The target was the very short patch repair endonuclease from Pseudomonadota, an enzyme that nicks DNA at T:G mismatches. Its sequence, which may represent one domain, was: MDVVSKEVRSRMMAGIRGSDTLPEMKVRRLLHRHGFRYRLHSRELPGRPDVVLPRYRVCIFIHGCFWHRHPGCRYTTTPSTREDFWRLKFEQNVKRDLRNRNELLQLGWRVIELWECGTRRPETDMHWLLETIPDCNQKFVAWPEFSHTTPS

The site took in the N-terminal helix, parts of other helices and a long loop, and offered methionines, aromatic rings and many basic side chains. The starting design, a 92-residue helical minibinder that could not be placed on the target with confidence, had this sequence: GDEDEDDEDEKEARLFSRFLQVIFKHMTEDERKKFQKYTNAIEEAVSPSEEGREEAYEKLADEMDNIKLIMKRLANSDDPEMQSIMEEIFSQ

Backbone model:
Amino acid sequence: MDVVSKEVRSRMMAGIRGSDTLPEMKVRRLLHRHGFRYRLHSRELPGRPDVVLPRYRVCIFIHGCFWHRHPGCRYTTTPSTREDFWRLKFEQNVKRDLRNRNELLQLGWRVIELWECGTRRPETDMHWLLETIPDCNQKFVAWPEFSHTTPS
Amino acid sequence: GDEDEDDEDEKEARLFSRFLQVIFKHMTEDERKKFQKYTNAIEEAVSPSEEGREEAYEKLADEMDNIKLIMKRLANSDDPEMQSIMEEIFSQ
């Protein structure tokens, strides 16, 4: 097998680590197609959001479900070996995500969290973004959400 | 980039190579075929033809499901070498 290029290797590793390149590409293309201006991977903002729309003060995070622990998602499982390592790592990720969200909100940014499982649906399922981004009344949105009304 | 950036890329390339060597020993034949499809789908999505761009993205989406299942199974391995490489990959 031939050695893969540096860019291919980087994207493969990102996907393996739960940082998916395809959901980002899909979101970028949807926004671009509908006339939104955005910046990628801001280093100056808490959590280095995947997509930033300064005109609307919106930050978008695209979360791998396994890595960022999407509640109710079938992909949010815990490995049975090395449980202490995985539990600690997942707790650190969840705590960091919450801290970054709160810091951005306190700085006057609006935060959208997209779970990668949703980005695998048809593009039309993401069209709510086109209405949400200009709507300054929505400070925080996570999508998709699985019902918490499940008997518990 | 700079010489320092090339050194960091070399470290990442070596980690990637070690990772592949370890996980391929533990993959089933079916999983190896799916991993190759994932590699191909990434390559197509990085430099798609204009006519094939949307198809390439859809194909990659399908292969990502397969990779998640494979990584989930490998993360549950009780093999010490597998446990070590998984921790190294996810520690950074």

All structures and binding outcomes here were predicted in silico, not measured. Each variant was built on the incumbent, the best design up to that point, and compared with it.

The first variant changed binder Pro80 to Glu in helix 4, where no contacts could be assigned. The substitution was predicted to leave the binder about as able to bind the target. The complex remained uncertain, so any benefit of removing a helical proline went unseen, and Pro80 stayed.

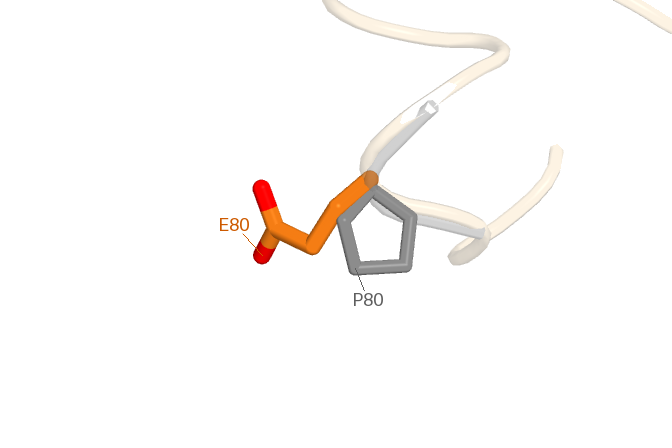
Pro80 to Glu, with the old binder laid onto the new pose and no target residue near enough to draw; close-ups show old side chains gray, new ones orange and target residues blue. Here and below, any dashes link polar atoms that lie close in one sampled model; the text counts only contacts that most of the models share.

Next came Ala75 to Met in binder helix 3, again with no reliable contacts beforehand. Its predicted affinity was higher than that of the starting design, and it became the incumbent. A definite pose emerged, with Met75 against target Phe66, Pro79 and Trp86 and a backbone hydrogen bond to Thr81. The long, flexible side chain probably reached a hydrophobic patch that alanine could not.

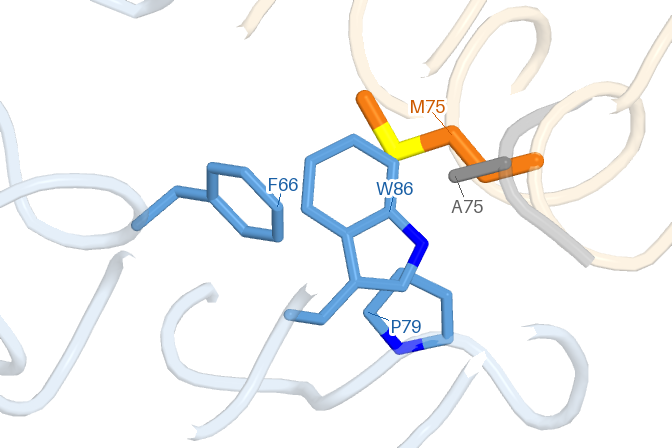
Ala75 to Met, with target Phe66, Pro79 and Trp86.

Ala45 to Gln in helix 2 was paired with Met86 to Tyr in helix 4. The old residues had only grazed target Arg11 and Trp86, respectively. In the model, this variant bound less strongly than the incumbent and no longer had a dependable pose. Either larger side chain might have crowded the interface, but their effects could not be separated. Neither was kept.

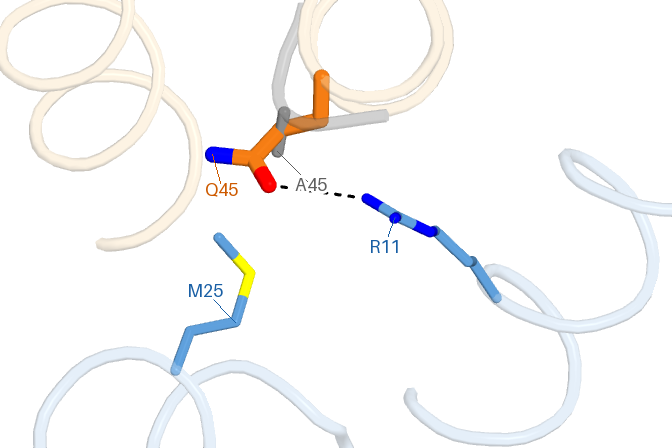
Ala45 to Gln, with target Arg11 and Met25.

Met75 to Phe altered the binder residue lying against target Phe66, Pro79 and Trp86. Computed affinity was lowered, the placement became uncertain, and methionine was retained. With alanine also inferior, the patch seemed to need both reach and flexibility, and a rigid ring may have fitted it poorly.

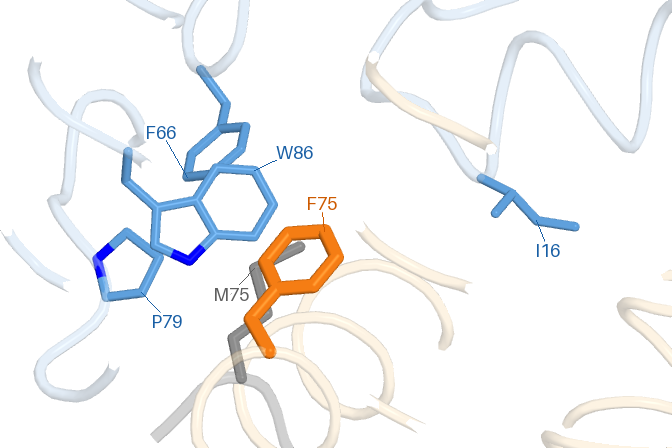
Met75 to Phe, with target Ile16, Phe66, Pro79 and Trp86.

Phe90 to Gln, in binder helix 4, replaced a ring that rested on target Arg17, Trp67 and Trp86. By the model's reckoning, this was a far weaker binder than the incumbent, and it was dropped. No reliable pose remained. A polar amide presumably could not supply the broad, flat surface that suits tryptophan and arginine neighbours.

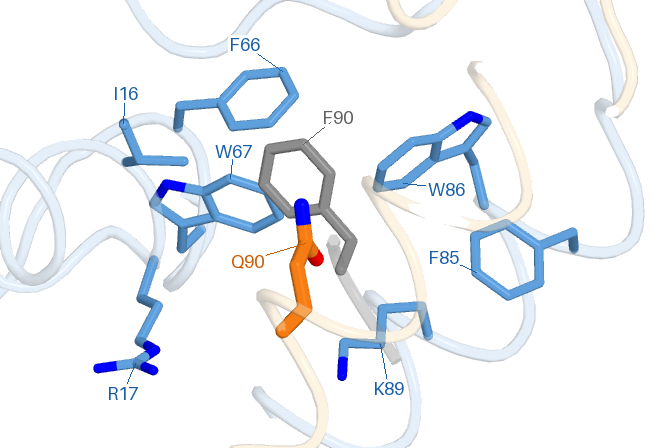
Phe90 to Gln, with target residues including Arg17, Trp67 and Trp86.

Asp9 to Glu in helix 1 came with Ile67 to Val in helix 3. Binder Asp9 had touched target Lys6 and formed a salt bridge with Arg9, while Ile67 had no lasting target contact. The pair was expected to leave binding about the same, and the incumbent stood. Glu9 bridged to both Lys6 and Arg9, Val67 stayed off the target, and binder Met64 lost contact with target Gly15. An extra exposed ion pair may have been worth little.

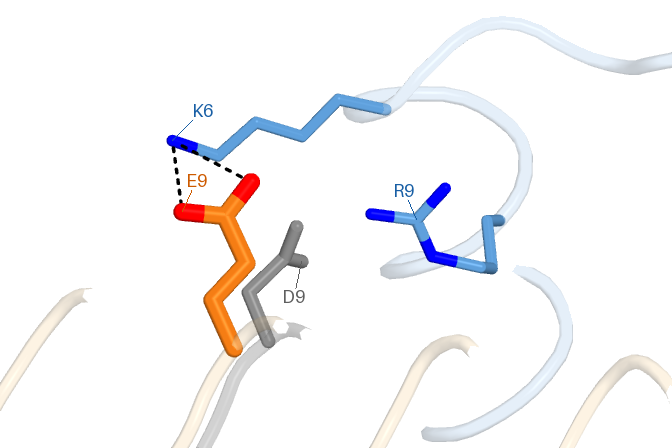
Asp9 to Glu, with target Lys6 and Arg9.

Leu15 to Trp enlarged a helix 1 residue that had just brushed target Met13 and Arg17. Predicted affinity was essentially unchanged, so leucine stayed. Trp15 only skimmed Met13. Binder Glu12 gained a salt bridge to target Arg9 and Phe16 traded target Val4 for Ile16, while binder Ile89 left Met13. The indole apparently reshuffled contacts without finding a pocket.

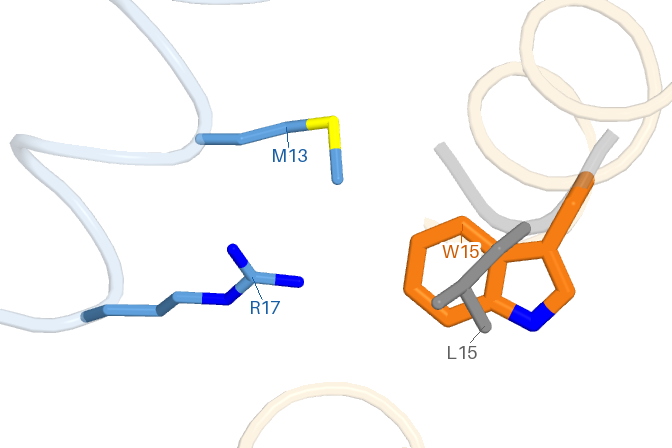
Leu15 to Trp, with target Met13 and Arg17.

Ile42 to Trp in helix 2 was combined with Met86 to Leu. Binder Ile42 had lain against target Val8, Arg11 and Met12, and Met86 had been marginally in touch with target Trp86. The variant was modelled to bind about as strongly as the incumbent and was not adopted. Trp42 kept Arg11 and Met12, left Val8 and reached Thr21 and Met25. Leu86 made no persistent contact, and binder Met75 lost its backbone hydrogen bond to target Thr81. Gains and losses may have cancelled.

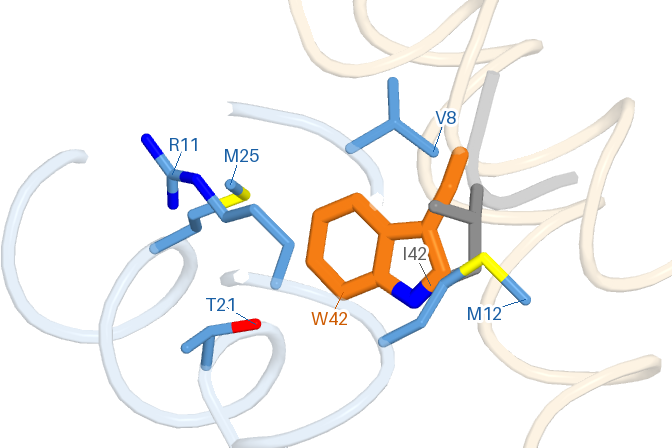
Ile42 to Trp, with target Val8, Arg11, Met12, Thr21 and Met25.

Lys72 to Gln, in binder helix 3, changed a side chain that leaned on target Thr77. Computed affinity was raised, making this variant the incumbent. Gln72 kept that contact and added a hydrogen bond to the backbone of target Arg74. A neutral amide, able to donate and accept hydrogen bonds, probably suited this loop better than a positive charge near an arginine.

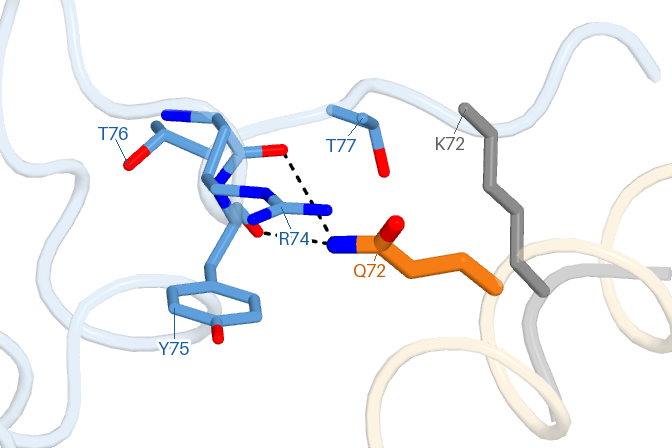
Lys72 to Gln, with target Arg74, Tyr75, Thr76 and Thr77.

Lys68 to Gln in helix 3 was tried with Ser77 to Asn in the following loop. Binder Lys68 had contacted target Tyr75 and formed a salt bridge with Glu116, and Ser77 had grazed target Thr81. The model judged this a weaker binder, and both substitutions were discarded. Gln68 lay against Tyr75 and Arg120 without the salt bridge, Asn77 still only grazed Thr81, and other contacts shifted. The lost charge pair was a plausible cause, though it was not tested alone.

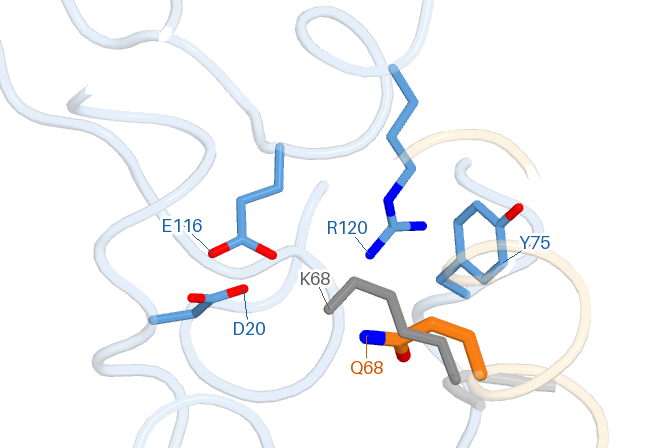
Lys68 to Gln, with target Asp20, Tyr75, Glu116 and Arg120.

Phe35 to Trp in helix 2 accompanied Phe90 to Glu. Binder Phe35 had covered target Met12, while Phe90 sat among target Arg17, Trp67, Phe85 and Trp86, with a backbone hydrogen bond to Lys89. Together they were predicted to leave the binder far less able to bind, and were rejected. The pose became unreliable. A carboxylate among aromatic rings was the likelier problem, given the glutamine result at position 90, but Trp35 could have contributed.

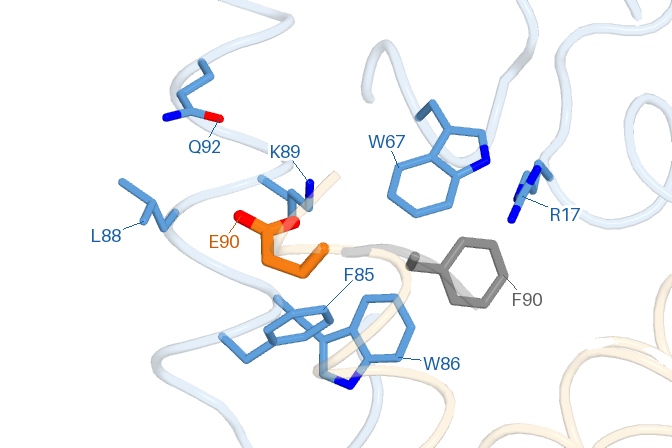
Phe90 to Glu, with the variant laid onto the earlier design's pose and target residues including Arg17, Trp67, Phe85 and Trp86.

Asp65 to Gln in helix 3 was made with Phe90 to Tyr. Binder Asp65 had formed a salt bridge with target Arg120, and Phe90 occupied the same aromatic cluster. Affinity came out higher in the prediction, and both substitutions entered the incumbent. Gln65 stayed against Arg120, trading the salt bridge for a hydrogen bond to target Tyr75. Tyr90 preserved the ring's contacts, added target Ile16 and hydrogen bonded to its backbone. Binder Lys68 also paired with target Asp20, and Gln72 engaged Phe66 and hydrogen bonded to Thr77. Keeping the ring while adding a polar tip made chemical sense, but neither substitution could be credited alone.

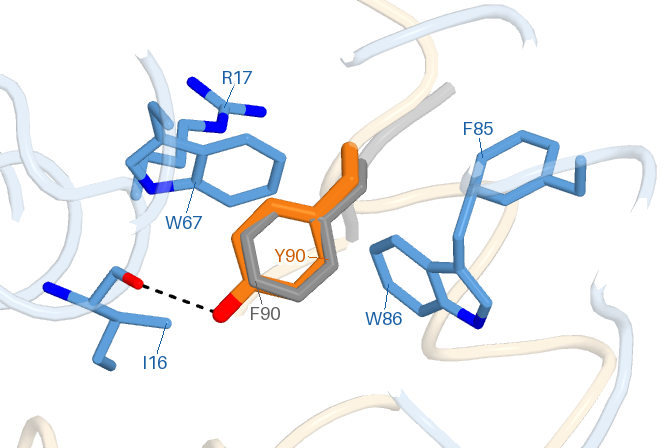
Phe90 to Tyr, with target Ile16, Arg17, Trp67, Phe85 and Trp86.

Asn76 to Phe, in binder helix 3, replaced a residue hydrogen bonded to the backbone of target Ser80. The variant was computed to bind less strongly, and asparagine stayed. Phe76 gave up that bond and settled on Phe66, Pro79 and Trp86, the patch that binder Met75 had claimed. Binder Tyr38 also lost its hydrogen bond to the backbone of target Met12. The ring may have competed with Met75 and shifted the binder.

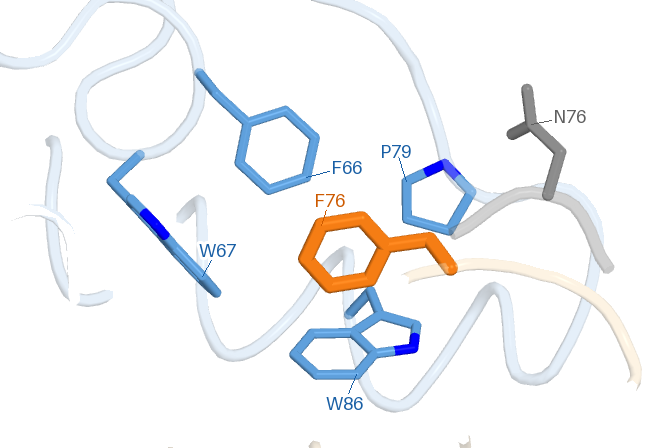
Asn76 to Phe, with the old binder laid onto the new pose and target Phe66, Trp67, Pro79 and Trp86.

Glu12 to Val changed a helix 1 residue that only lightly touched target Arg9, Ser10 and Met13. Predicted affinity fell sharply, the pose was no longer trustworthy, and the variant was set aside. Such faint contacts did not explain the size of the loss. The acid may have complemented this basic region, or valine may have disfavoured the helix.

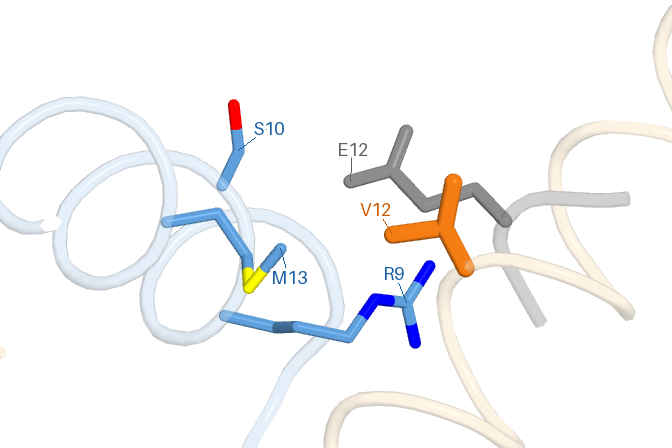
Glu12 to Val, with target Arg9, Ser10 and Met13.

Met71 to Phe, in binder helix 3, altered a residue nestled against target Ile16. The model rated it a far weaker binder, so methionine remained. Phe71 still touched Ile16, but binder Tyr38 lost its hydrogen bond to the backbone of target Met12, and binder Phe24 and Gln72 left target Met1 and Phe66, respectively. The stiffer ring probably disturbed the fit around it.

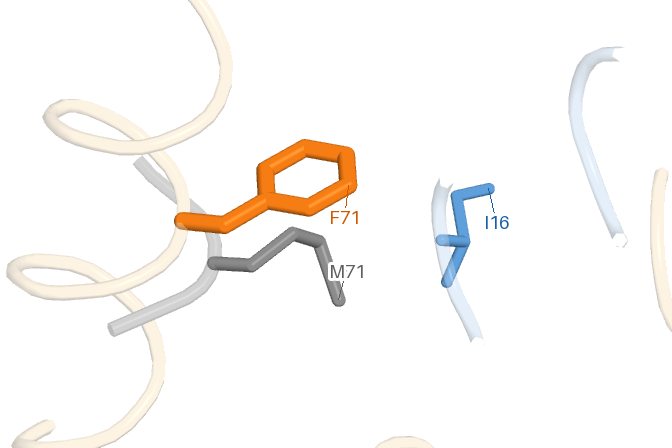
Met71 to Phe, with target Ile16.

Gln72 to Lys restored the original binder residue where glutamine now touched target Phe66 and hydrogen bonded to Thr77. The reversal was expected to leave the binder far less able to bind, and was not kept. Lys72 merely rested on Thr77, without the hydrogen bond or the Phe66 contact. This supported the earlier inference that the loop preferred a neutral amide.

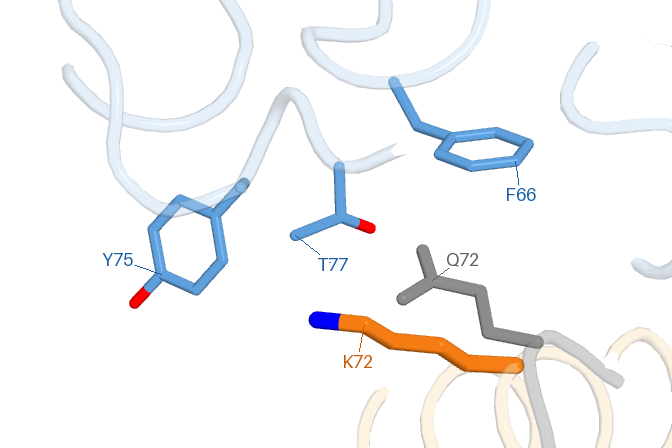
Gln72 to Lys, with target Phe66, Tyr75 and Thr77.

Ile42 to Ala shortened the helix 2 side chain lying on target Val8, Arg11 and Met12. Modelled affinity was higher, and the variant became the incumbent. Ala42 touched only Met12, but binder Tyr38, Ala45 and Glu58 gained contacts with target Ile16, Arg11 and Lys26, respectively. Some contacts went, including the salt bridge from binder Lys68 to target Asp20. Alanine may have let the helices settle differently, although simple crowding seemed an incomplete explanation, since tryptophan had been tolerated here alongside Leu86.

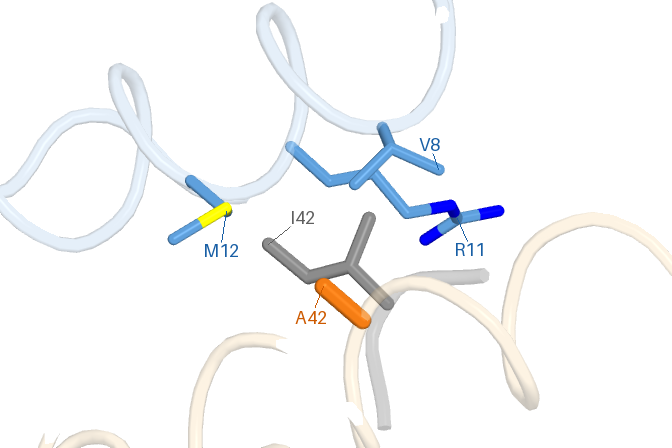
Ile42 to Ala, with target Val8, Arg11 and Met12.

That variant was the best overall, with a confidently modelled interface and far better predicted binding than the start. It carried Ile42 to Ala, Asp65 to Gln, Lys72 to Gln, Ala75 to Met and Phe90 to Tyr, giving this sequence: GDEDEDDEDEKEARLFSRFLQVIFKHMTEDERKKFQKYTNAAEEAVSPSEEGREEAYEKLADEMQNIKLIMQRLMNSDDPEMQSIMEEIYSQ

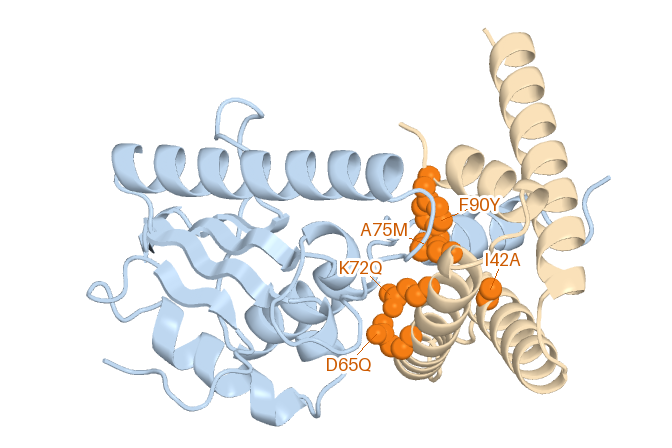
The final complex, with the target pale blue, the binder pale orange and side chains that differ from the start as orange spheres.

The predictions favoured hydrophobic anchors of particular shapes: flexible methionine at binder position 75 against target Phe66, Pro79 and Trp86, another at 71 against Ile16, and an aromatic ring at 90 among Arg17, Trp67, Phe85 and Trp86. Tyrosine there also bonded to the target backbone, though it was tested only with Gln65. Binder Phe16, Phe35 and Tyr38 covered target Met12, where a small residue at binder position 42 did best.

Along the target loop from Arg74 to Ser80, the predictions favoured neutral amides at binder positions 72 and 76. Complementary charges lined the rest of the final interface, with binder Glu12 paired to target Arg17, Lys68 to Glu116, and Glu58 and Asp62 to Arg120, although the last two acids were never varied. The predictions argued against phenylalanine at binder positions 71, 75 or 76, lysine at 72, valine at 12 and loss of the ring at 90, and more tentatively against removing the charge at 68.